How do you grip a protein surface where small hydrophobic side chains lie among serines and threonines, with acidic residues on either side? A binder has to cover the nonpolar parts while leaving the polar groups with partners, whether its own atoms or water. That is the problem posed by our target, a carrier domain-containing protein from Cyanophyceae.

Here is the target sequence: MTQLFEDNKSSEQSEQFTALKISTWLVSYMSDLLEIEPDEVDVETTFARFGLDSSAAVILTGDLGTWLGKEIEPTVMYDYPTIAKLAEYVAEES

And here is the starting minibinder, 75 residues long: NPPLSPAELREEMKEAFRDLYDIVAAFRQAESPREVERVFRSFDEAMEKYRHNPEARDLIEELRERLEAELARRQ

In silico complex, binder last:
Amino acid sequence: MTQLFEDNKSSEQSEQFTALKISTWLVSYMSDLLEIEPDEVDVETTFARFGLDSSAAVILTGDLGTWLGKEIEPTVMYDYPTIAKLAEYVAEES
Amino acid sequence: NPPLSPAELREEMKEAFRDLYDIVAAFRQAESPREVERVFRSFDEAMEKYRHNPEARDLIEELRERLEAELARRQ
């Protein structure tokens, strides 16, 4: 899976995880996963509508937690099923 | 035992999601063949736990296949 860049200071710099930064990471992640251009990734389309299968969702949630440097609730995508909603939620929890 | 309601099935799928998230985390941290073996035994345990839930079984099988492919790429 694609990682945008290493950030070994993420826990001390949690303020750097804005909704925009998280949305950008998710757009890049979905672009790589679906093999489409980033500008074709609509942040308001549900992950299910993109065709993200459940096993890929488990992997994405783990990759997101690794990038953030913290555990996130694994079922978060059930409650926040679009890039925009997920990014806003995760930014608020940081 | 009576079949699960739609709400109960959704909650069971969330539980399966959590169990599999932990298995994937363990796979990423596994450094020895023994640790890898324990990861794949955890899939067997999950399959038994959710044996009566076809959606959970499908998820477990799909995820196991993904990790087996990843393991093969490391070798």

All the structures and binding outcomes are computational estimates, and none has been measured. The binder meets the target with its first and third helices. Each variant is made from the best design so far, which we will call the template, and the mutations are always in the binder.

We begin on helix 3 with E62A and L63A. E62 sits near the like-charged target residue D53, while L63 rests against the target's S55, V58 and I59. When both mutations are applied, predicted binding weakens sharply, and no reliable bound arrangement emerges. Losing the leucine's packing plausibly outweighs any relief of repulsion, though the two effects aren't separated here.

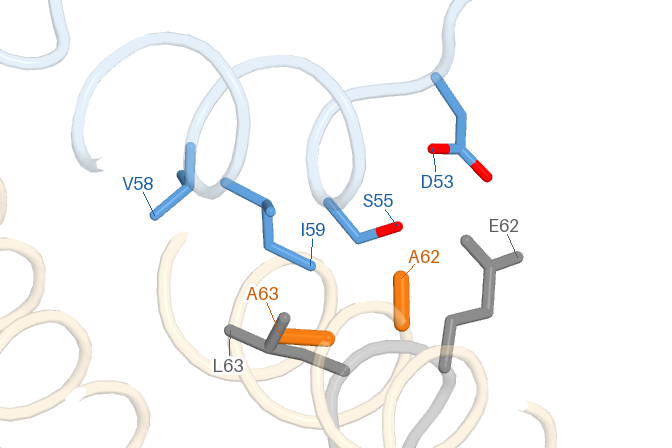
E62A and L63A, with old side chains in gray, new ones in orange, and target residues D53, S55, V58 and I59 in blue. Dashes in these pictures mark polar contacts in a single prediction; only those that persist from model to model count as bonds in the text.

Now take R10V and Y21E, on helix 1. R10 has no lasting contact with the target, whereas Y21 covers target T61, G62 and P74. If we apply this pair, binding is expected to go down. E21 hydrogen bonds to T61 and still touches P74, but leaves G62. Elsewhere, binder F17, R18 and L63 each lose some packing, while L59 gains target V58. A carboxylate is probably a poor substitute for a broad ring here.

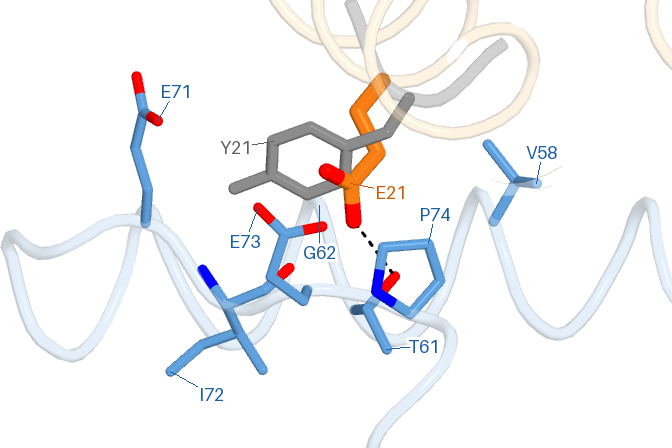
Y21E among target residues including T61, G62 and P74.

The next variant combines K14R and R28A. K14 lies against target T75 and Y78, and R28 forms a salt bridge with target D63. Carrying these mutations, the binder is predicted to be much weaker than the template, and it cannot be placed with confidence. The deleted salt bridge is a natural suspect, but R14 may contribute.

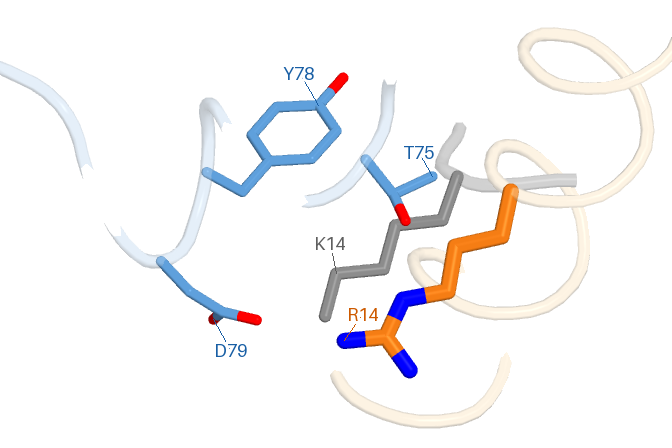
K14R beside target T75, Y78 and D79.

Suppose K14R comes with R66Y instead. R66, on helix 3, makes a salt bridge to target D53, hydrogen bonds to S55 and touches A56. With this pair, the modelled association weakens greatly, again without a dependable structure. The two K14R variants cast suspicion on arginine at 14, although neither tests it alone.

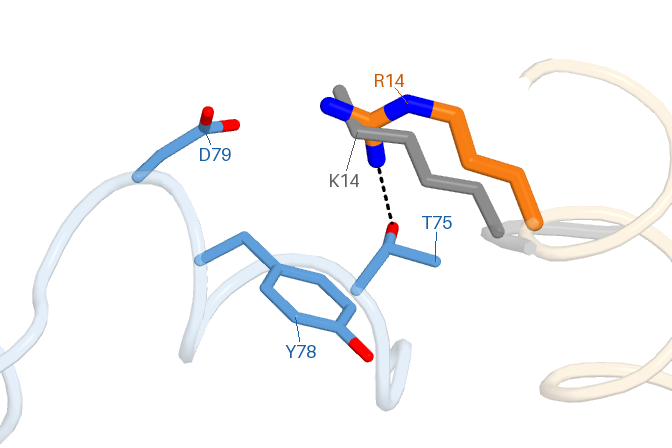
K14R in the variant that also carries R66Y, with target T75, Y78 and D79.

Consider R10M and L20Y, both on helix 1. R10 makes no steady contact, and L20 only grazes target V58. If these go in, predicted binding falls a long way. There is no trustworthy complex to inspect, but a tyrosine at 20 may be too bulky for the space beside V58.

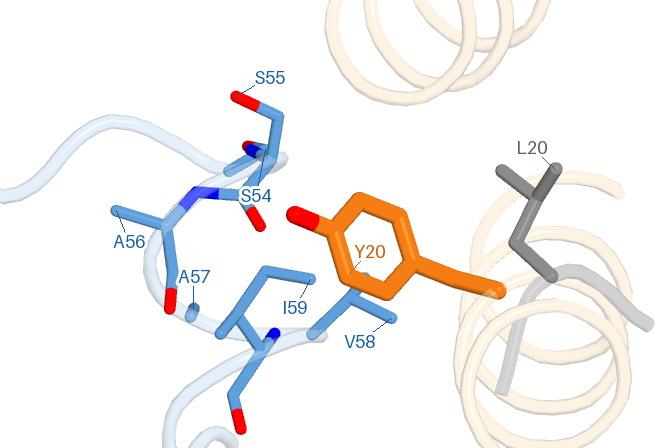
L20Y laid onto the template's pose, near target residues S54 through I59.

Next are Y21Q and L59Q. Y21 covers target T61, G62 and P74, and L59, on helix 3, leans on target S54 and S55. With the two glutamines, the binder is computed to be far weaker than the template. Q21 keeps G62 and P74 and hydrogen bonds to target T61 and the I72 backbone, but Q59 hardly reaches the serines. Binder K14, F17 and R18 also lose contacts. New hydrogen bonds apparently don't repay the lost packing.

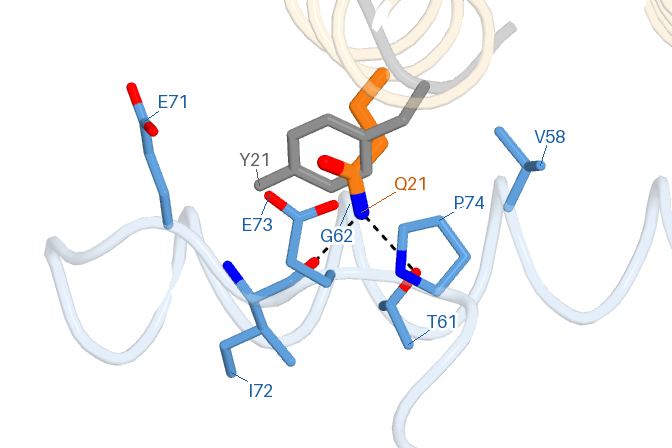
Y21Q with target T61, G62, I72 and P74.

Now we pair F17M with R66Y. F17, on helix 1, touches target A57, V58, P74 and Y78, while R66 engages target D53, S55 and A56. When these are applied, predicted binding strengthens greatly, and this variant becomes the template. M17 keeps V58, P74 and Y78, gives up A57, and adds target S54 and T75. Y66 trades the arginine's contacts for packing against target I59. A flexible methionine may follow this uneven surface better than a rigid ring, while the tyrosine covers a hydrophobic side chain, but the credit belongs to the pair.

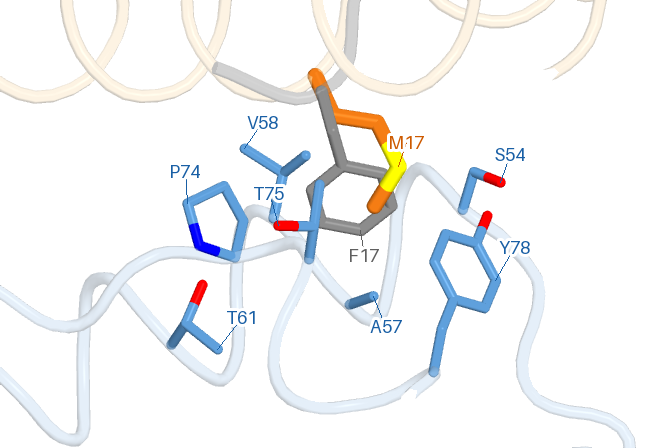
F17M among target S54, A57, V58, P74, T75 and Y78.

On this template we try Y21L and L63N. Y21 now contacts target T61, G62, I72 and P74 and hydrogen bonds to the I72 backbone. L63 still lies on target S55, V58 and I59. If both are replaced, binding is expected to drop steeply, with no convincing docked structure. Leucine cannot make the tyrosine's hydrogen bond, and asparagine brings an amide to a nonpolar patch, so both could hurt.

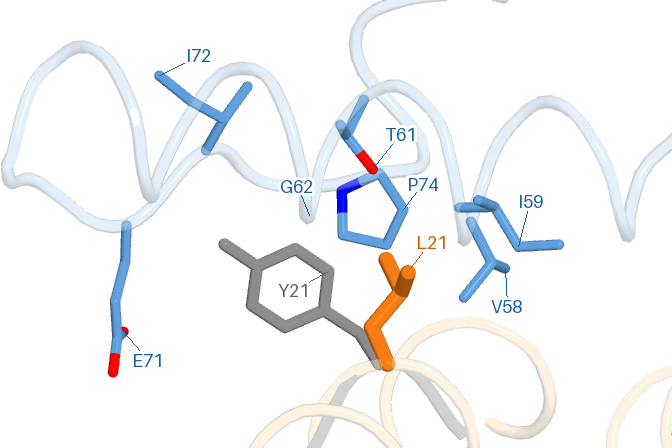
Y21L laid onto the template's pose, beside target T61, G62, I72 and P74.

What about K14F with L59A? In this template K14 touches target T75, and L59 touches target S54 and S55. Carrying these, the binder is predicted to bind about as well as the template, which we keep. F14 reaches both T75 and Y78 on the target, and A59 retains S55. Meanwhile binder L20 settles against target V58, and binder E55 hydrogen bonds to S54. Either both positions are tolerant, or gains and losses cancel.

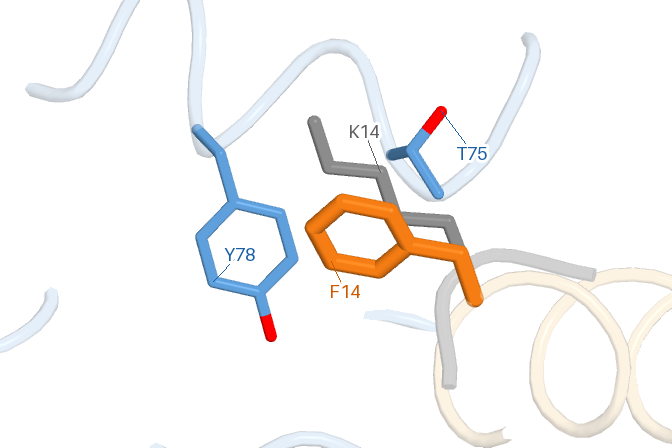
K14F next to target T75 and Y78.

We turn to R18E and Y21W. R18, on helix 1, forms a salt bridge with target E73, close to where Y21 holds the target's I72 backbone. When we make these mutations, the modelled interaction becomes much weaker, and the binder's placement is uncertain. E18 would face a like charge, and tryptophan may not fit where tyrosine does.

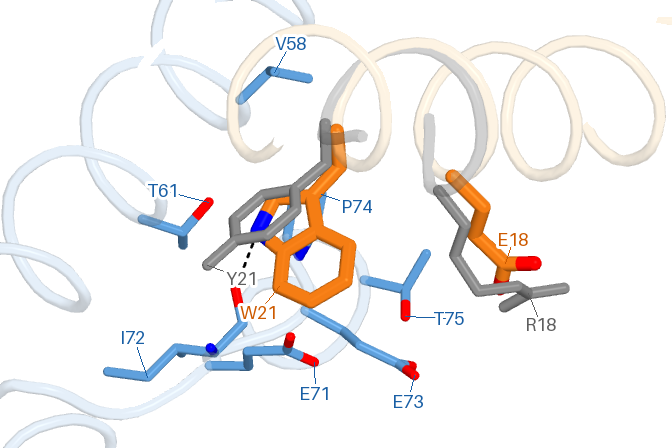
R18E and Y21W near target T61, I72, E73 and P74.

At the same positions, R18W and Y21M again replace the partners of target E73 and the I72 backbone. With this pair, computed binding goes down heavily. W18 spreads over target E71 through P74, and M21 touches target V58, T61 and P74. However, the salt bridge and backbone hydrogen bond are gone, and binder M17 loses target S54 and T75. Nonpolar coverage alone seems insufficient along this loop.

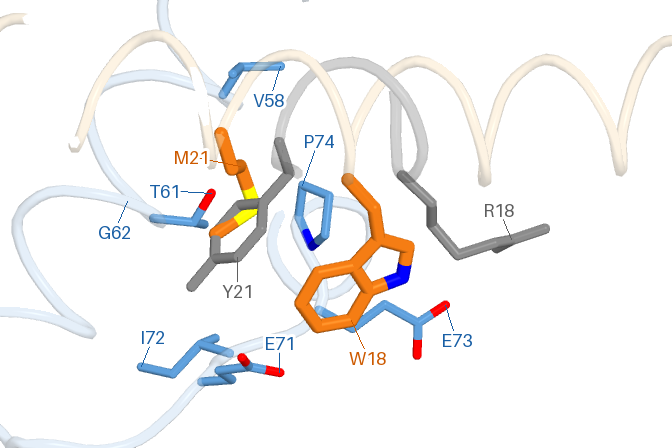
R18W and Y21M with target V58, T61 and E71 through P74.

The next mutations are M17H and L20V. M17 spans target S54, V58, P74, T75 and Y78, while L20 just brushes V58. This variant is predicted to be a far weaker binder than the template, and it finds no reliable position on the target. Histidine may be too polar and rigid for the methionine's place, and valine is less favorable in a helix than leucine.

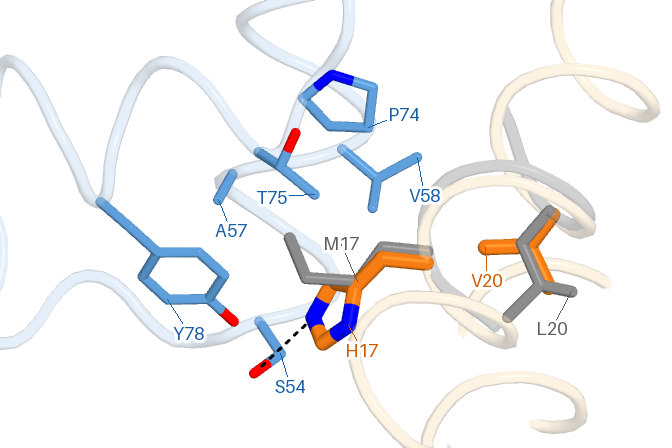
M17H and L20V facing target S54, V58, P74, T75 and Y78.

Now try R18H and Y21H, exchanging the arginine at target E73 and the tyrosine over target T61, G62, I72 and P74. With both applied, the predicted hold on the target weakens. H18 touches target E73, P74 and T75 and hydrogen bonds to T75. H21 hydrogen bonds to target E71 but packs only against P74. These new bonds probably fall short of replacing the salt bridge and the larger ring.

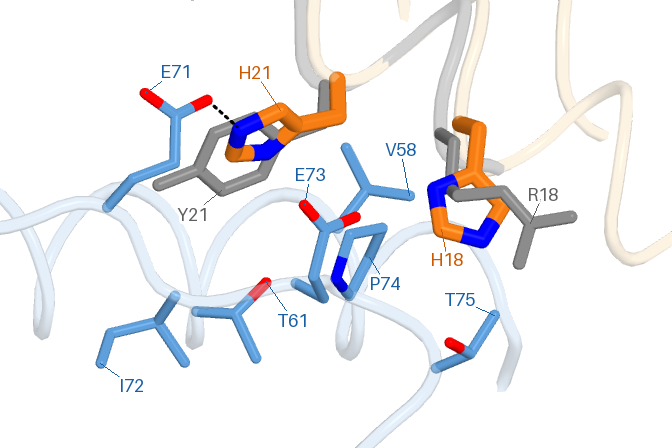
R18H and Y21H beside target E71, E73, P74 and T75.

Y21H also comes paired with Y66L, so the tyrosine at the target's I72 backbone and the one on target I59 both change. If we do this, binding is expected to decline. H21 keeps only target P74, L66 scarcely reaches target S55 and I59, and binder M17 loses target T75. The smaller side chains seem to leave surface uncovered.

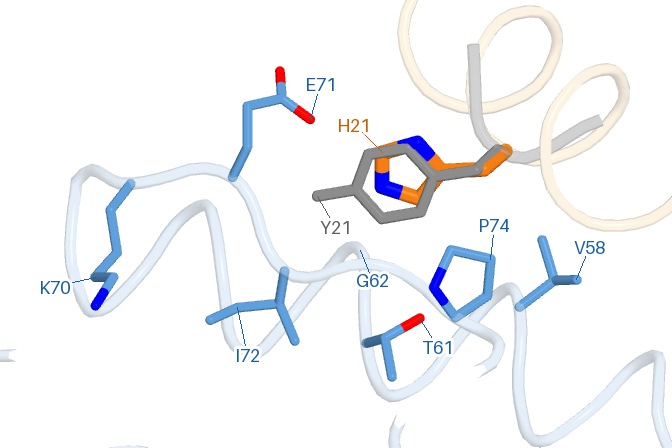
Y21H among target T61, G62, I72 and P74.

Next come Q29H and E62K. Q29, on helix 1, has no steady target contact. E62 hydrogen bonds to target S55 and sits near the acidic D53. Carrying these mutations, the binder is predicted to be stronger than the template, and both are carried forward. K62 forms a salt bridge with D53 and rests on S55, while H29 stays out of steady contact. Turning repulsion into attraction is the likely explanation, although an indirect effect of H29 isn't excluded.

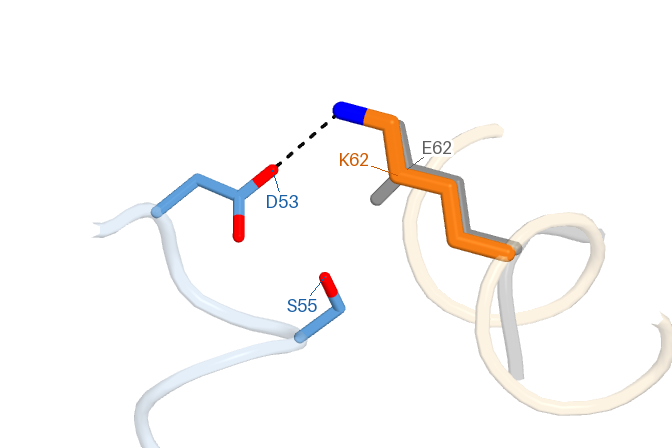
E62K beside target D53 and S55.

From there, K62E and Y66R restore two starting residues. K62 pairs with target D53, and Y66 lies on target I59. When they are reverted, modelled binding weakens. E62 touches target S55 but again puts negative charge near D53. R66 hydrogen bonds to S55 without bridging to D53, and binder V24 picks up contact with I59. This fits a preference for lysine at 62, though losing the tyrosine may matter too.

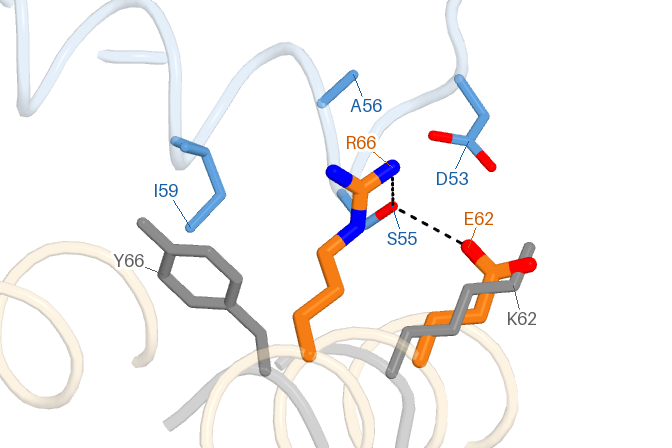
K62E and Y66R with target D53, S55, A56 and I59.

Consider R28N with L59R. Besides its salt bridge to target D63, R28 here touches target G62 and hydrogen bonds to its backbone. L59 lies against target S54 and S55. If both change, predicted binding drops sharply, leaving no credible bound structure. Asparagine lacks arginine's reach and charge, and R59 may crowd the serines.

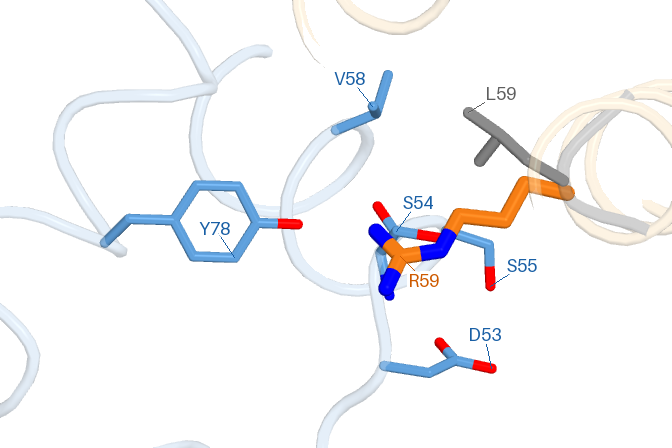
L59R laid onto the template's pose, near target D53, S54, S55 and V58.

Now take M17W and R28K. M17 sits among target S54, V58, P74, T75 and Y78, and R28 holds target G62 and D63. With these mutations, the binder is computed to be much weaker than the template. W17 keeps the methionine's partners and adds target A57, while K28 keeps the salt bridge but loses G62. Binder Y21 loses its packing and hydrogen bond at target I72, and binder R18 its packing on target E73. The large indole may displace its neighbors, although the lysine could share the blame.

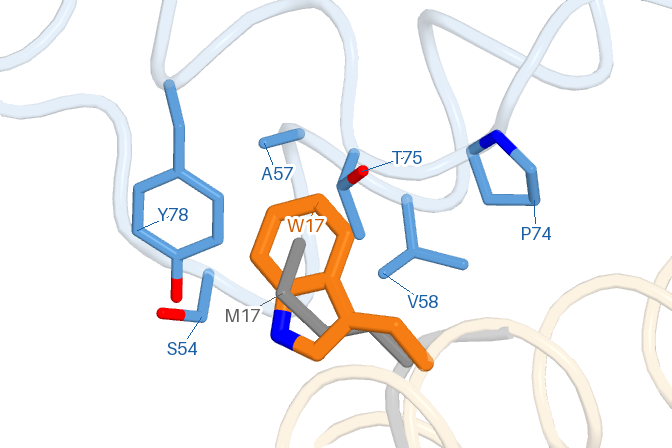
M17W among target S54, A57, V58, P74, T75 and Y78.

The best design overall therefore carries F17M, Q29H, E62K and R66Y. It is predicted to bind far better than the starting design, with a confidently modelled interface.

Here is its sequence: NPPLSPAELREEMKEAMRDLYDIVAAFRHAESPREVERVFRSFDEAMEKYRHNPEARDLIEKLREYLEAELARRQ

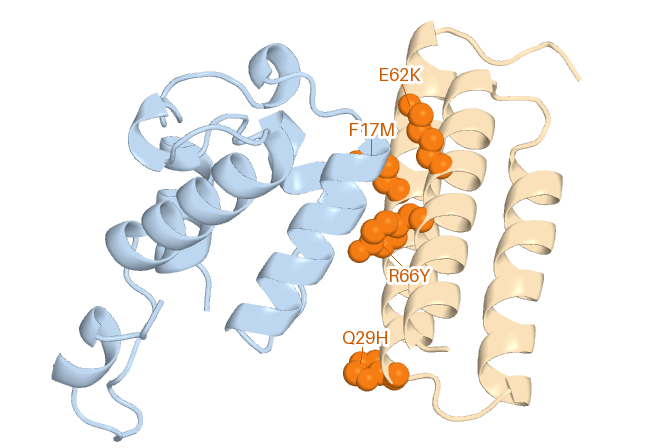
The final complex, with the target pale blue, the binder pale orange, and the side chains changed by F17M, Q29H, E62K and R66Y as orange spheres.

So what does this target want? On binder helix 1, the predictions favor a flexible, nonpolar methionine at 17, against target V58, P74 and Y78. They favor tyrosine at 21, covering target T61, G62 and P74 while bonding to the I72 backbone, and every variant that replaces it fares worse. On helix 3, they favor leucine at 63 and tyrosine at 66 around target I59. Around this core they favor positive charges, with binder R18, R28 and K62 meeting target E73, D63 and D53 respectively.

Binder positions 14 and 59 show some latitude, accepting phenylalanine and alanine together, though variants with R14, Q59 or R59 do poorly. Because the mutations come in pairs, these individual preferences remain inferences. With that caution, the predictions advise against placing acids opposite the target's acids, putting tryptophan at 17 or tyrosine at 20, and giving up close packing for extra hydrogen bonds.